# Mutating a minibinder against a GIN domain protein

The target is a putative auto-transporter adhesin head GIN domain-containing protein from Bacteroidota, possibly just one domain of it.

Target sequence: MQKIKSSLVILALLFVSQITKAQNETKTYDFKNFDKVQIENINGEVEIELGKSYSITVSVKDNAQEQVKITKSEDKLLVKLNSKFETDWKNRKVVKVKIVMPEISKLFNFSNADVSVKSFVGRYFGIENKGNGNISLVGSVVDHIEIKNNGNGNLEAKNIISKKVDISKSGNGDVNIRTDTNFNVEMNGNGDIVNFGKGKAIINKQSGTGKVVYRN

Starting binder sequence: SEYEEALEAFREYSGDFAERLVKQGYITEEEKEEFAAEAEDLFQKIAPNEPDEDRRMELFMEFVRKFLEAR

Co-folded model of the target and the binder:
């Protein structure tokens, strides 16, 4: 069998965790036994990949690691701007966080960081997005997803099949899902909800100009 | 070889994913061998034909969804 170097190298890189070599140093954290992630006042991006172990690595522009505080309270990992820098908005640096964890049950994005969740499978997932950051979710199946999208960031979840969906949204961010069951909606504001599956919205509350759109 | 390295990386990833499926109750421990065999068939299709990492992830997730629907 002939070697096809470029195709094999690219495929191997997909199925092995990659550490992108940044010019900034990375810092690791050894927290374990958490299934919730909360992000506060971070500029930049957070990648969450489901895998068999726990790993947390952080890089901060110009090695300004002191701007990030990571703590764990019970089963929740908190990633936030160090409070010493809350009023120093001109000096805030871009933060990149990579988290590997076996299971995630809740994600709270109270920041303008973009968050991606990859390799998901699970029975339940609760997502709350309050800032202007986007959230994307790629996975296989979730039995029940609860979405609160209460800002101007978009939530992209068409790349997972969701069996039961509950959506509460306000503000101008769009929410994309894929479900073949009817799903509950409370919506306020101007962003749309798009279902890429066959389910119909049960609209329990609606105000503003946002619509439910079907693309199946 | 590069092919053997890629295959071993894929087996590790797909094996870990199958363990998560068992833990979550989507498949049984006995179904892990069938999952692994079918995942390896997917690897043969992806390896020569799909250079884009995001698309490879989507294809793997499509395989998982179909595997679960058949159960």
């Amino acid at each position: 069998m002939q070697k096809i170097k470029s195709s094999l190298v690219i495929l191997a890189l997909l199925f092995v965790s990659q550490i992108t070599k940044a010019q900034n140093e990375t810092k690791t954290y050894d927290f374990k036994n958490f299934d919730k992630v909360q992000i506060e006042n971070i500029n930049g991006e957070v990648e969450i990949e489901l895998g068999k172990s726990y790993s947390i690595t952080v890089s901060v522009k110009d090695n300004a690691q002191e701007q990030v505080k990571i703590t764990k309270s019970e089963d929740k990992l908190l990633v936030k701007l160090n409070s010493k820098f809350e009023t120093d908005w001109k000096n805030r640096k871009v933060v990149k966080v990579k988290i590997v964890m076996p299971e995630i049950s809740k994600l709270f994005n109270f920041s303008n960081a973009d968050v991606s969740v990859k390799s998901f499978v699970g029975r339940y997932f609760g997502i709350e997005n309050k800032g202007n950051g986007n959230i994307s979710l790629v996975g296989s199946v979730v039995d029940h997803i609860e979405i609160k999208n209460n800002g101007n960031g978009n939530l992209e979840a068409k790349n997972i099949i969701s069996k039961k969906v509950d959506i509460s949204k306000s503000g101008n961010g769009d929410v994309n899902i894929r479900t073949d069951t009817n799903f509950n909606v409370e919506m306020n504001g101007n962003g749309d909800i798009v279902n890429f599956g066959k389910g119909k919205a049960i609209i329990n509350k609606q105000s503003g100009t946002g619509k439910v759109v079907y693309r199946n | 070889s590069e092919y053997e390295e890629a295959l071993e990386a894929f087996r590790e990833y797909s094996g870990d994913f199958a363990e998560r499926l068992v833990k979550q109750g989507y498949i049984t421990e006995e179904e892990k061998e069938e999952f692994a065999a079918e995942a390896e068939d997917l690897f043969q299709k992806i390896a020569p034909n799909e250079p884009d990492e995001d698309r490879r992830m989507e294809l793997f997730m499509e395989f998982v969804r179909k595997f679960l629907e058949a159960r």

Every structure and every statement about binding here comes from computation, not from experiment.

## Q24N

What happens when Q24, in the binder's first helix, is shortened to asparagine?

The mutant is predicted to improve binding and replaces the starting design as the reference. N24 keeps the hydrogen bond from its backbone to target R123 and now also rests against target G122 and R123. Nearby, binder Y26 stops packing against target R123 but gains a hydrogen bond to the backbone of target D143. The shorter amide may fit this loop more closely.

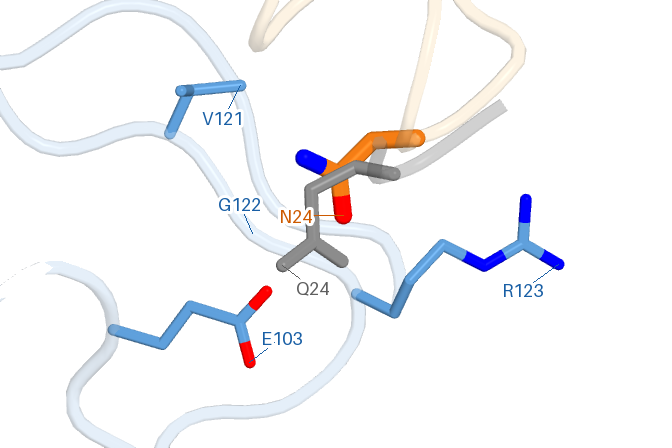
Q24N beside target E103, V121, G122 and R123, with the old side chain gray, the new one orange and target residues blue. Dashes in these pictures mark polar contacts in a single prediction; the text counts only contacts that most of the models share.

## E5R and D16M

How does the binder fare with E5R and D16M, both in the first helix?

Predicted binding is much weaker, so the reference stays. Position 5 has no lasting target contact with either side chain. D16 forms a salt bridge with target K52, whereas uncharged M16 can only lie against that lysine. Losing the charge pair may contribute, but the mutations are not tested separately.

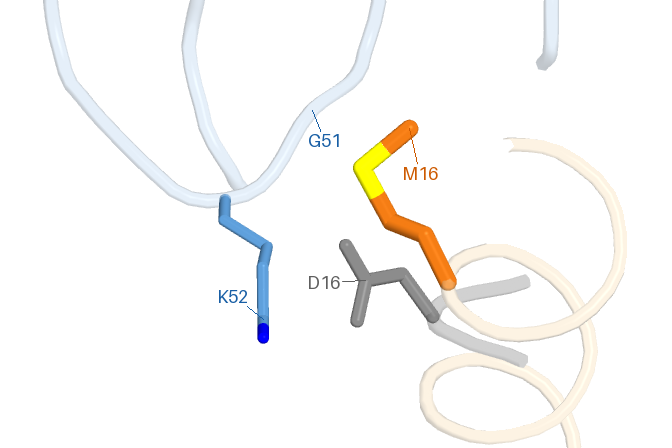
D16M with target G51 and K52.

## R20H

Can histidine stand in for R20 in the binder's first helix?

R20H is predicted to be strongly deleterious and is dropped. R20 lies against target L50 and V121 and hydrogen-bonds to both the side chain and backbone of target S119. With H20, the binder cannot be placed with confidence, so its new contacts are unknown. Histidine is shorter and usually uncharged, and probably lacks the reach that lets arginine pack and donate hydrogen bonds here.

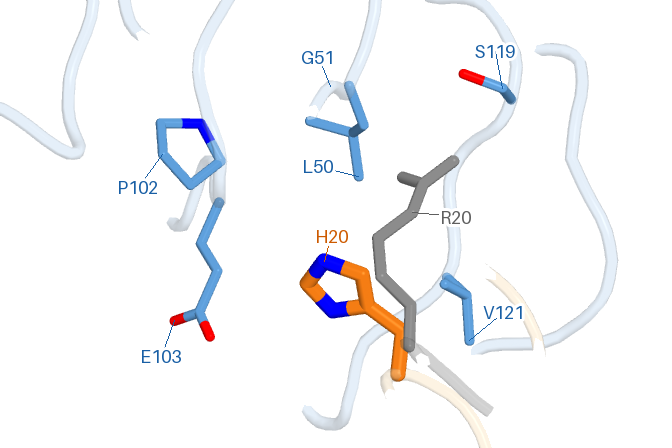
R20H among target L50, G51, P102, E103, S119 and V121.

## K23R and E38D

What comes of two charge-preserving mutations, K23R in the first helix and E38D in the second?

The pair ranks higher and becomes the reference. R23 keeps the salt bridge that K23 makes with target E103, while position 38 stays out of steady contact. Binder L21, M57 and M61 gain packing against target V121, G139 and S140, respectively. Meanwhile, binder D16 loses its salt bridge to target K52, and binder Y26 loses contact with the side chain of target D143.

Arginine's broad charged group may suit the glutamate, though neither mutation can be credited alone.

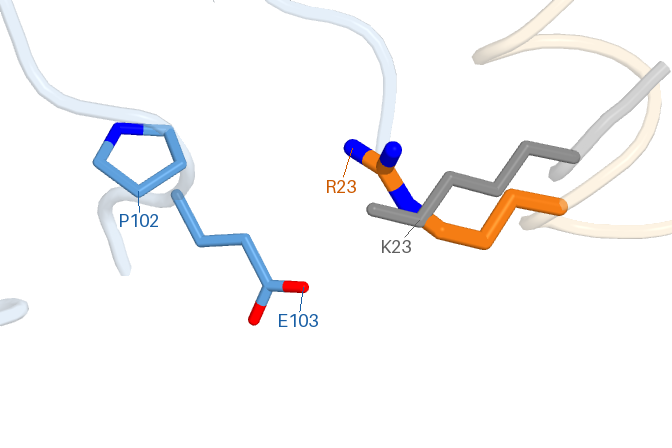
K23R next to target P102 and E103.

## F17Q and K45E

What is the effect of F17Q in the first helix combined with K45E in the second?

Together they are predicted to impair binding, and the reference is unchanged. F17 packs against target V121, G139 and V141, but Q17 only grazes target S119 and V121. Position 45 makes no persistent contact before or after. The binder shifts, and its R20 trades a hydrogen bond to the backbone of target S119 for bonds to the backbones of target G51 and P102. Lost aromatic packing could matter, but so could the charge reversal at 45.

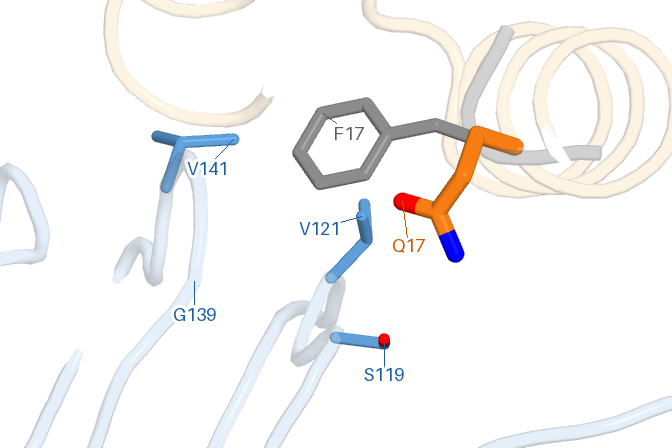
F17Q with target S119, V121, G139 and V141.

## F17Q and E69A

And what if F17Q is paired with E69A, in the third helix?

Predicted binding is stronger, and both mutations enter the reference. The phenylalanine packing again disappears, but this time Q17 hydrogen-bonds to the backbone of target S119. As the binder shifts, its R20 again moves to the backbones of target G51 and P102. E69 sits near the like-charged target D180, whereas A69 has no steady contact, so a repulsion may be relieved.

F17Q thus appears in mutants with opposite outcomes. Its companion mutation evidently matters, and its own contribution remains unresolved.

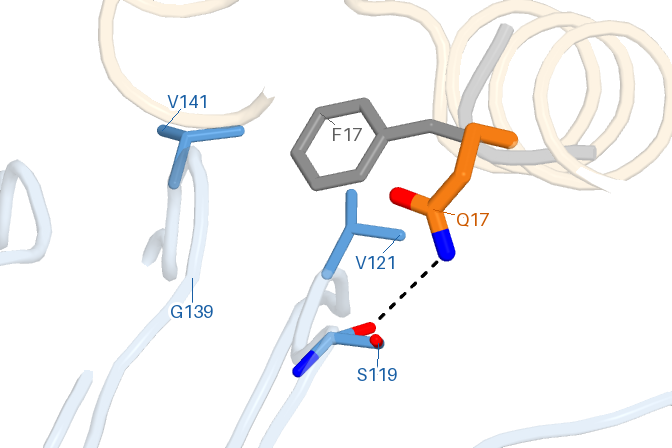
F17Q, from the mutant that also carries E69A, with target S119, V121, G139 and V141.

## N24Y

How does tyrosine compare with asparagine at binder position 24?

N24Y is predicted to be beneficial and is carried forward. N24 lies against target G122 and R123, with a hydrogen bond from its backbone to the latter. Y24 gives up that bond, but extends the packing to target V121 and hydrogen-bonds to target E103. Binder Y26 also gains contact with target K163. Tyrosine seems to suit this spot because its ring covers the loop while its hydroxyl reaches an acidic partner.

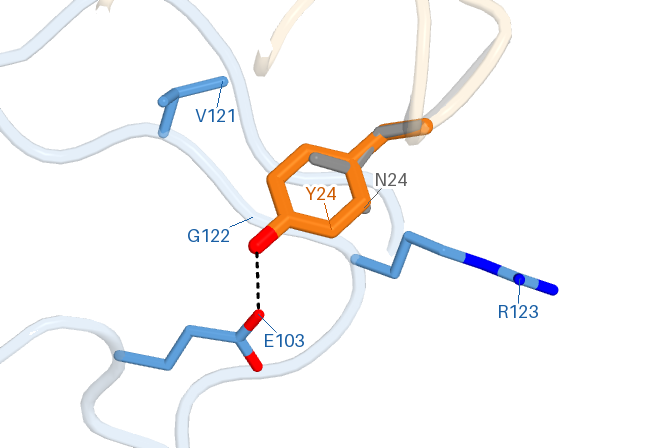
N24Y near target E103, V121, G122 and R123, with the old binder laid onto the new pose.

## Y26K

What does lysine do in place of Y26, in the loop after the binder's first helix?

The mutant ranks far lower and is set aside. Y26 packs against target V121, V141, D143 and K163, and hydrogen-bonds to the backbone of target G122 and to both backbone and side chain of target D143. K26 still touches target V141 and forms a salt bridge with target D143, but brings its positive charge close to target K163. The salt bridge apparently cannot make up for the lost ring and hydrogen bonds.

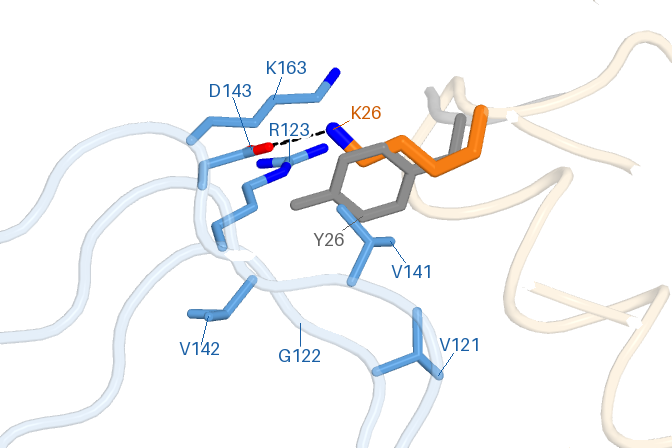
Y26K among target V121, G122, R123, V141, V142, D143 and K163.

## Y26W and P51N

How does the binder respond to Y26W together with P51N, in the loop before its third helix?

This combination is predicted to impair binding severely, so it is not kept. W26 retains packing against target V141 and K163 but none of the tyrosine's hydrogen bonds, and the binder shifts. P51 has no steady contact, and N51 merely brushes target I10. Although the mutations are not separated, the result agrees with Y26K in suggesting that the site favors tyrosine's particular shape and hydroxyl.

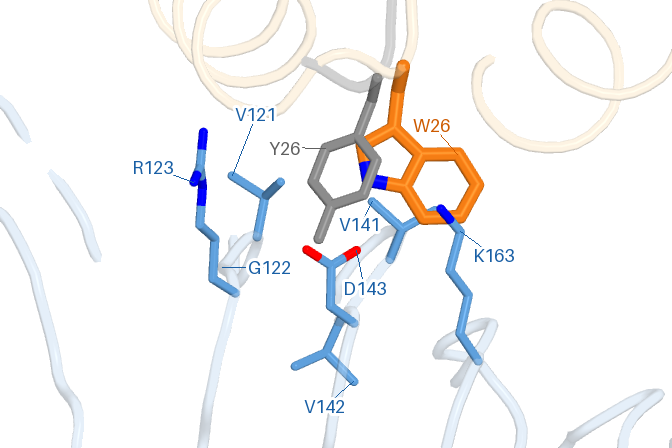
Y26W among target V121, G122, R123, V141, V142, D143 and K163.

## F43H and R56H

What follows from placing histidines at F43 in the second helix and R56 in the third?

Predicted binding is far weaker, and the reference holds. R56 packs against target F15, which binder F43 touches only lightly, and neither histidine keeps a steady contact. The binder moves, its D54 losing a salt bridge with target K118 and its M57 losing contact with target K118 and V138. Either mutation could be responsible for unseating the third helix.

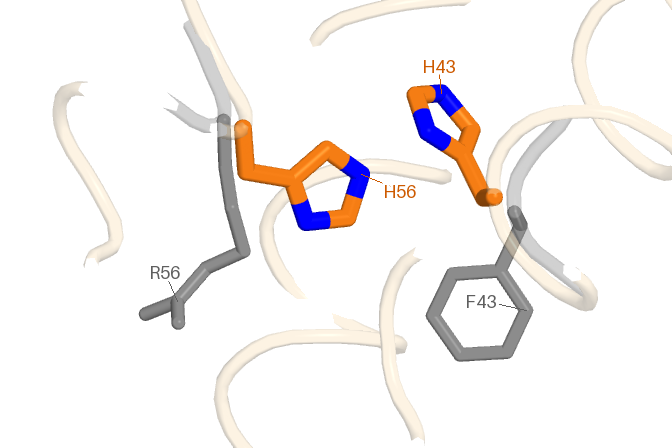
R56H and F43H, with the old binder laid onto the new pose and no target residue close enough to be drawn.

## P51K

What happens when the binder's loop residue P51 alone becomes lysine?

P51K is predicted to be neutral, leaving the reference as it is. Neither side chain contacts the target consistently, although the pose shifts. This tolerance hints that Y26W, more than P51N, accounts for that pair's result, but lysine is not asparagine and the inference is indirect.

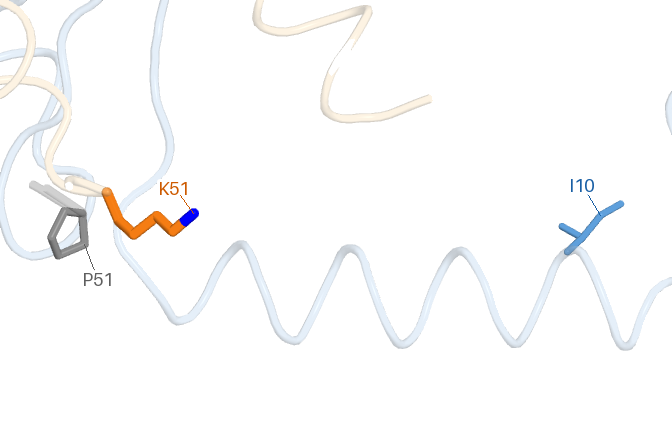
P51K with target I10.

## R65M

What is the effect of exchanging R65, in the binder's third helix, for methionine?

The mutation is predicted to be highly deleterious and is discarded. R65 hydrogen-bonds to the backbones of target G139 and N159 and lies along target S140, N159, I160 and I161. M65 keeps only the packing against target I161.

The binder shifts and gains contacts, including a salt bridge from its E19 to target K52, but binder Y13 and Y24 lose their hydrogen bonds to target S119 and E103. Methionine is long but cannot donate side-chain hydrogen bonds, which probably removes an anchor.

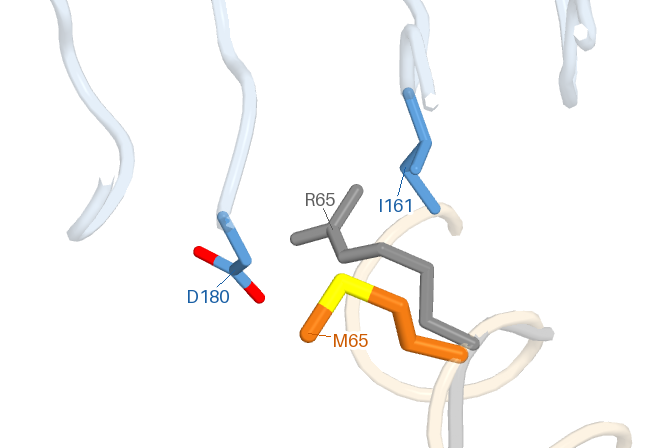
R65M with target I161 and D180, the old binder laid onto the new pose.

## F10V

How does valine perform in place of F10 in the binder's first helix?

F10V ranks much lower, so the reference keeps phenylalanine. F10 packs against F15 in a target helix, while V10 makes no lasting contact. Valine is also hydrophobic but probably too short to reach that ring. It is less favorable in helices as well, which may add to the cost.

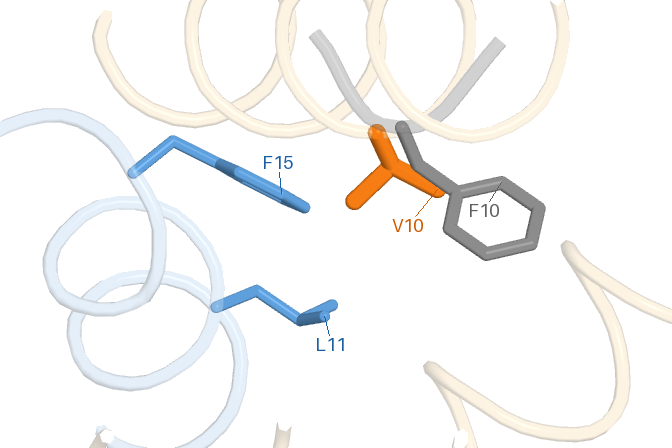
F10V near target L11 and F15.

## D16N and Y24F

What do D16N and Y24F, both in the first helix, do together?

They are predicted to impair binding and are not adopted. N16 rests against target K52 just as D16 does. F24 preserves the packing against target V121, G122 and R123, but has no hydroxyl to bond with target E103. That missing bond is a plausible cause, though removing the negative charge near target K52 could also count.

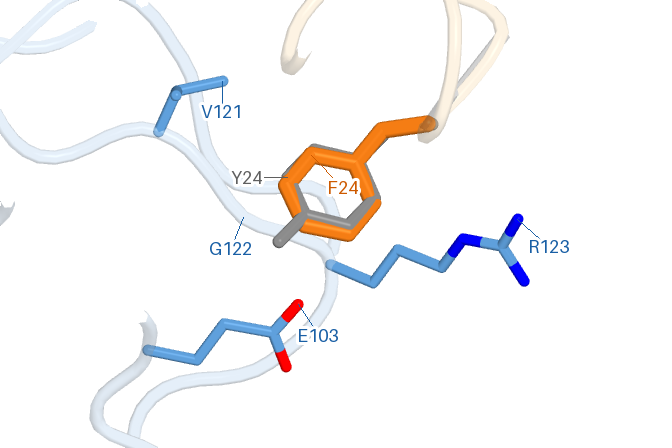
Y24F beside target E103, V121, G122 and R123.

## E2Q and Y13F

How does the binder fare with E2Q and Y13F in its first helix?

Predicted binding is weaker, and the reference remains. E2 only skims target K5, and Q2 has no steady contact. Y13 both packs against and hydrogen-bonds to target S119. F13 keeps the packing and also touches target F15, but cannot form the bond. Binder M57 moves from target K118 and V138 to S119, and binder M61 loses target S140. The hydroxyl may help position the binder, although E2Q is not ruled out.

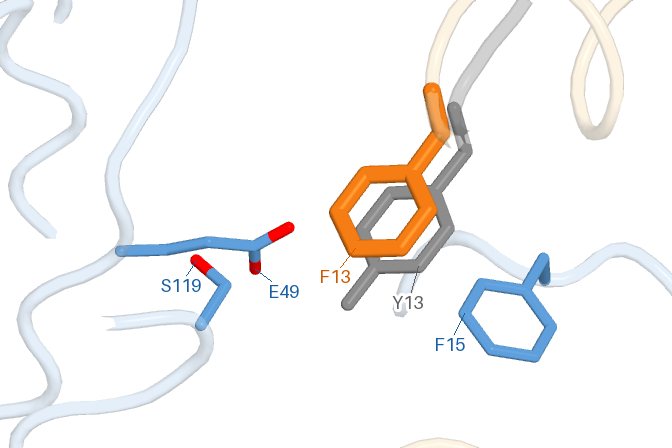
Y13F with target F15, E49 and S119.

## Y24N and A37E

What happens when position 24 returns to asparagine, alongside A37E in the second helix?

The mutant ranks lower and is not retained. N24 regains the hydrogen bond from its backbone to target R123, but loses the tyrosine's packing against target V121 and its bond to target E103. Position 37 has no steady contact either way. The pose shifts, and binder R20 forms a salt bridge with target E103. A37E may contribute, but the outcome matches the preference for tyrosine seen with N24Y alone.

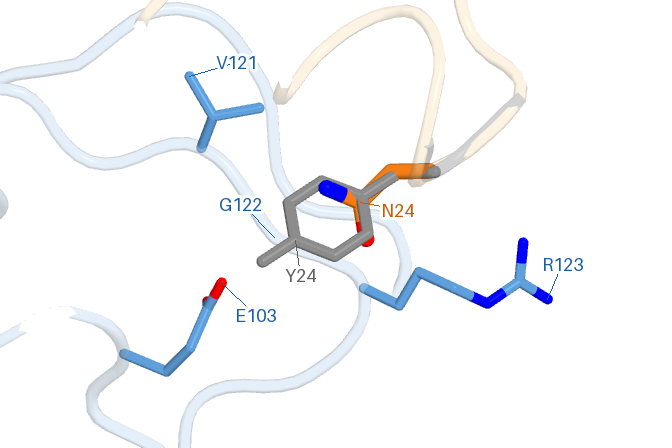
Y24N beside target E103, V121, G122 and R123.

## The resulting design

The best design is the reference established by N24Y. It carries F17Q, K23R, Q24Y, E38D and E69A relative to the start, ranks far higher, and has a confidently predicted interface.

Final binder sequence: SEYEEALEAFREYSGDQAERLVRYGYITEEEKEEFAADAEDLFQKIAPNEPDEDRRMELFMEFVRKFLAAR

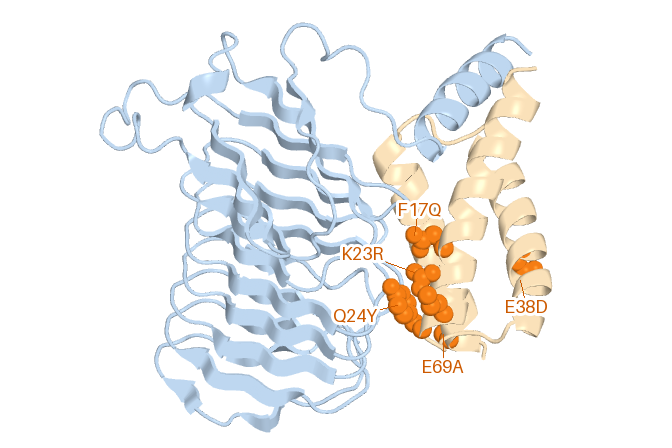
The final complex, with the target pale blue, the binder pale orange and side chains that differ from the start as orange spheres.

## What this target wants from a binder

The predictions favor side chains that combine packing with hydrogen bonding. Single mutations support Y24 across target V121 to R123 with its hydroxyl toward E103, and Y26 against target V141 and D143. They also support long hydrogen-bond donors: R20, which ends up bonded to the backbones of target G51 and P102, and R65 at the backbones of target G139 and N159. Position 10 favors a large hydrophobic residue, F10, against target F15.

Paired mutations give less certain support to binder Y13 at target S119, D16 near target K52, R23 at target E103, R56 against target F15, and an uncharged position 69 near target D180. Binder Q17 hydrogen-bonds to target S119, but its value depends on context. Binder D54, M57 and M61 line the target around K118 and V138 to S140, though they are never mutated.

The predictions argue against shortening binder residues 10 and 20, removing hydrogen-bonding groups at 13, 24, 26 and 65, or giving up the Y26 ring for a salt bridge beside target K163.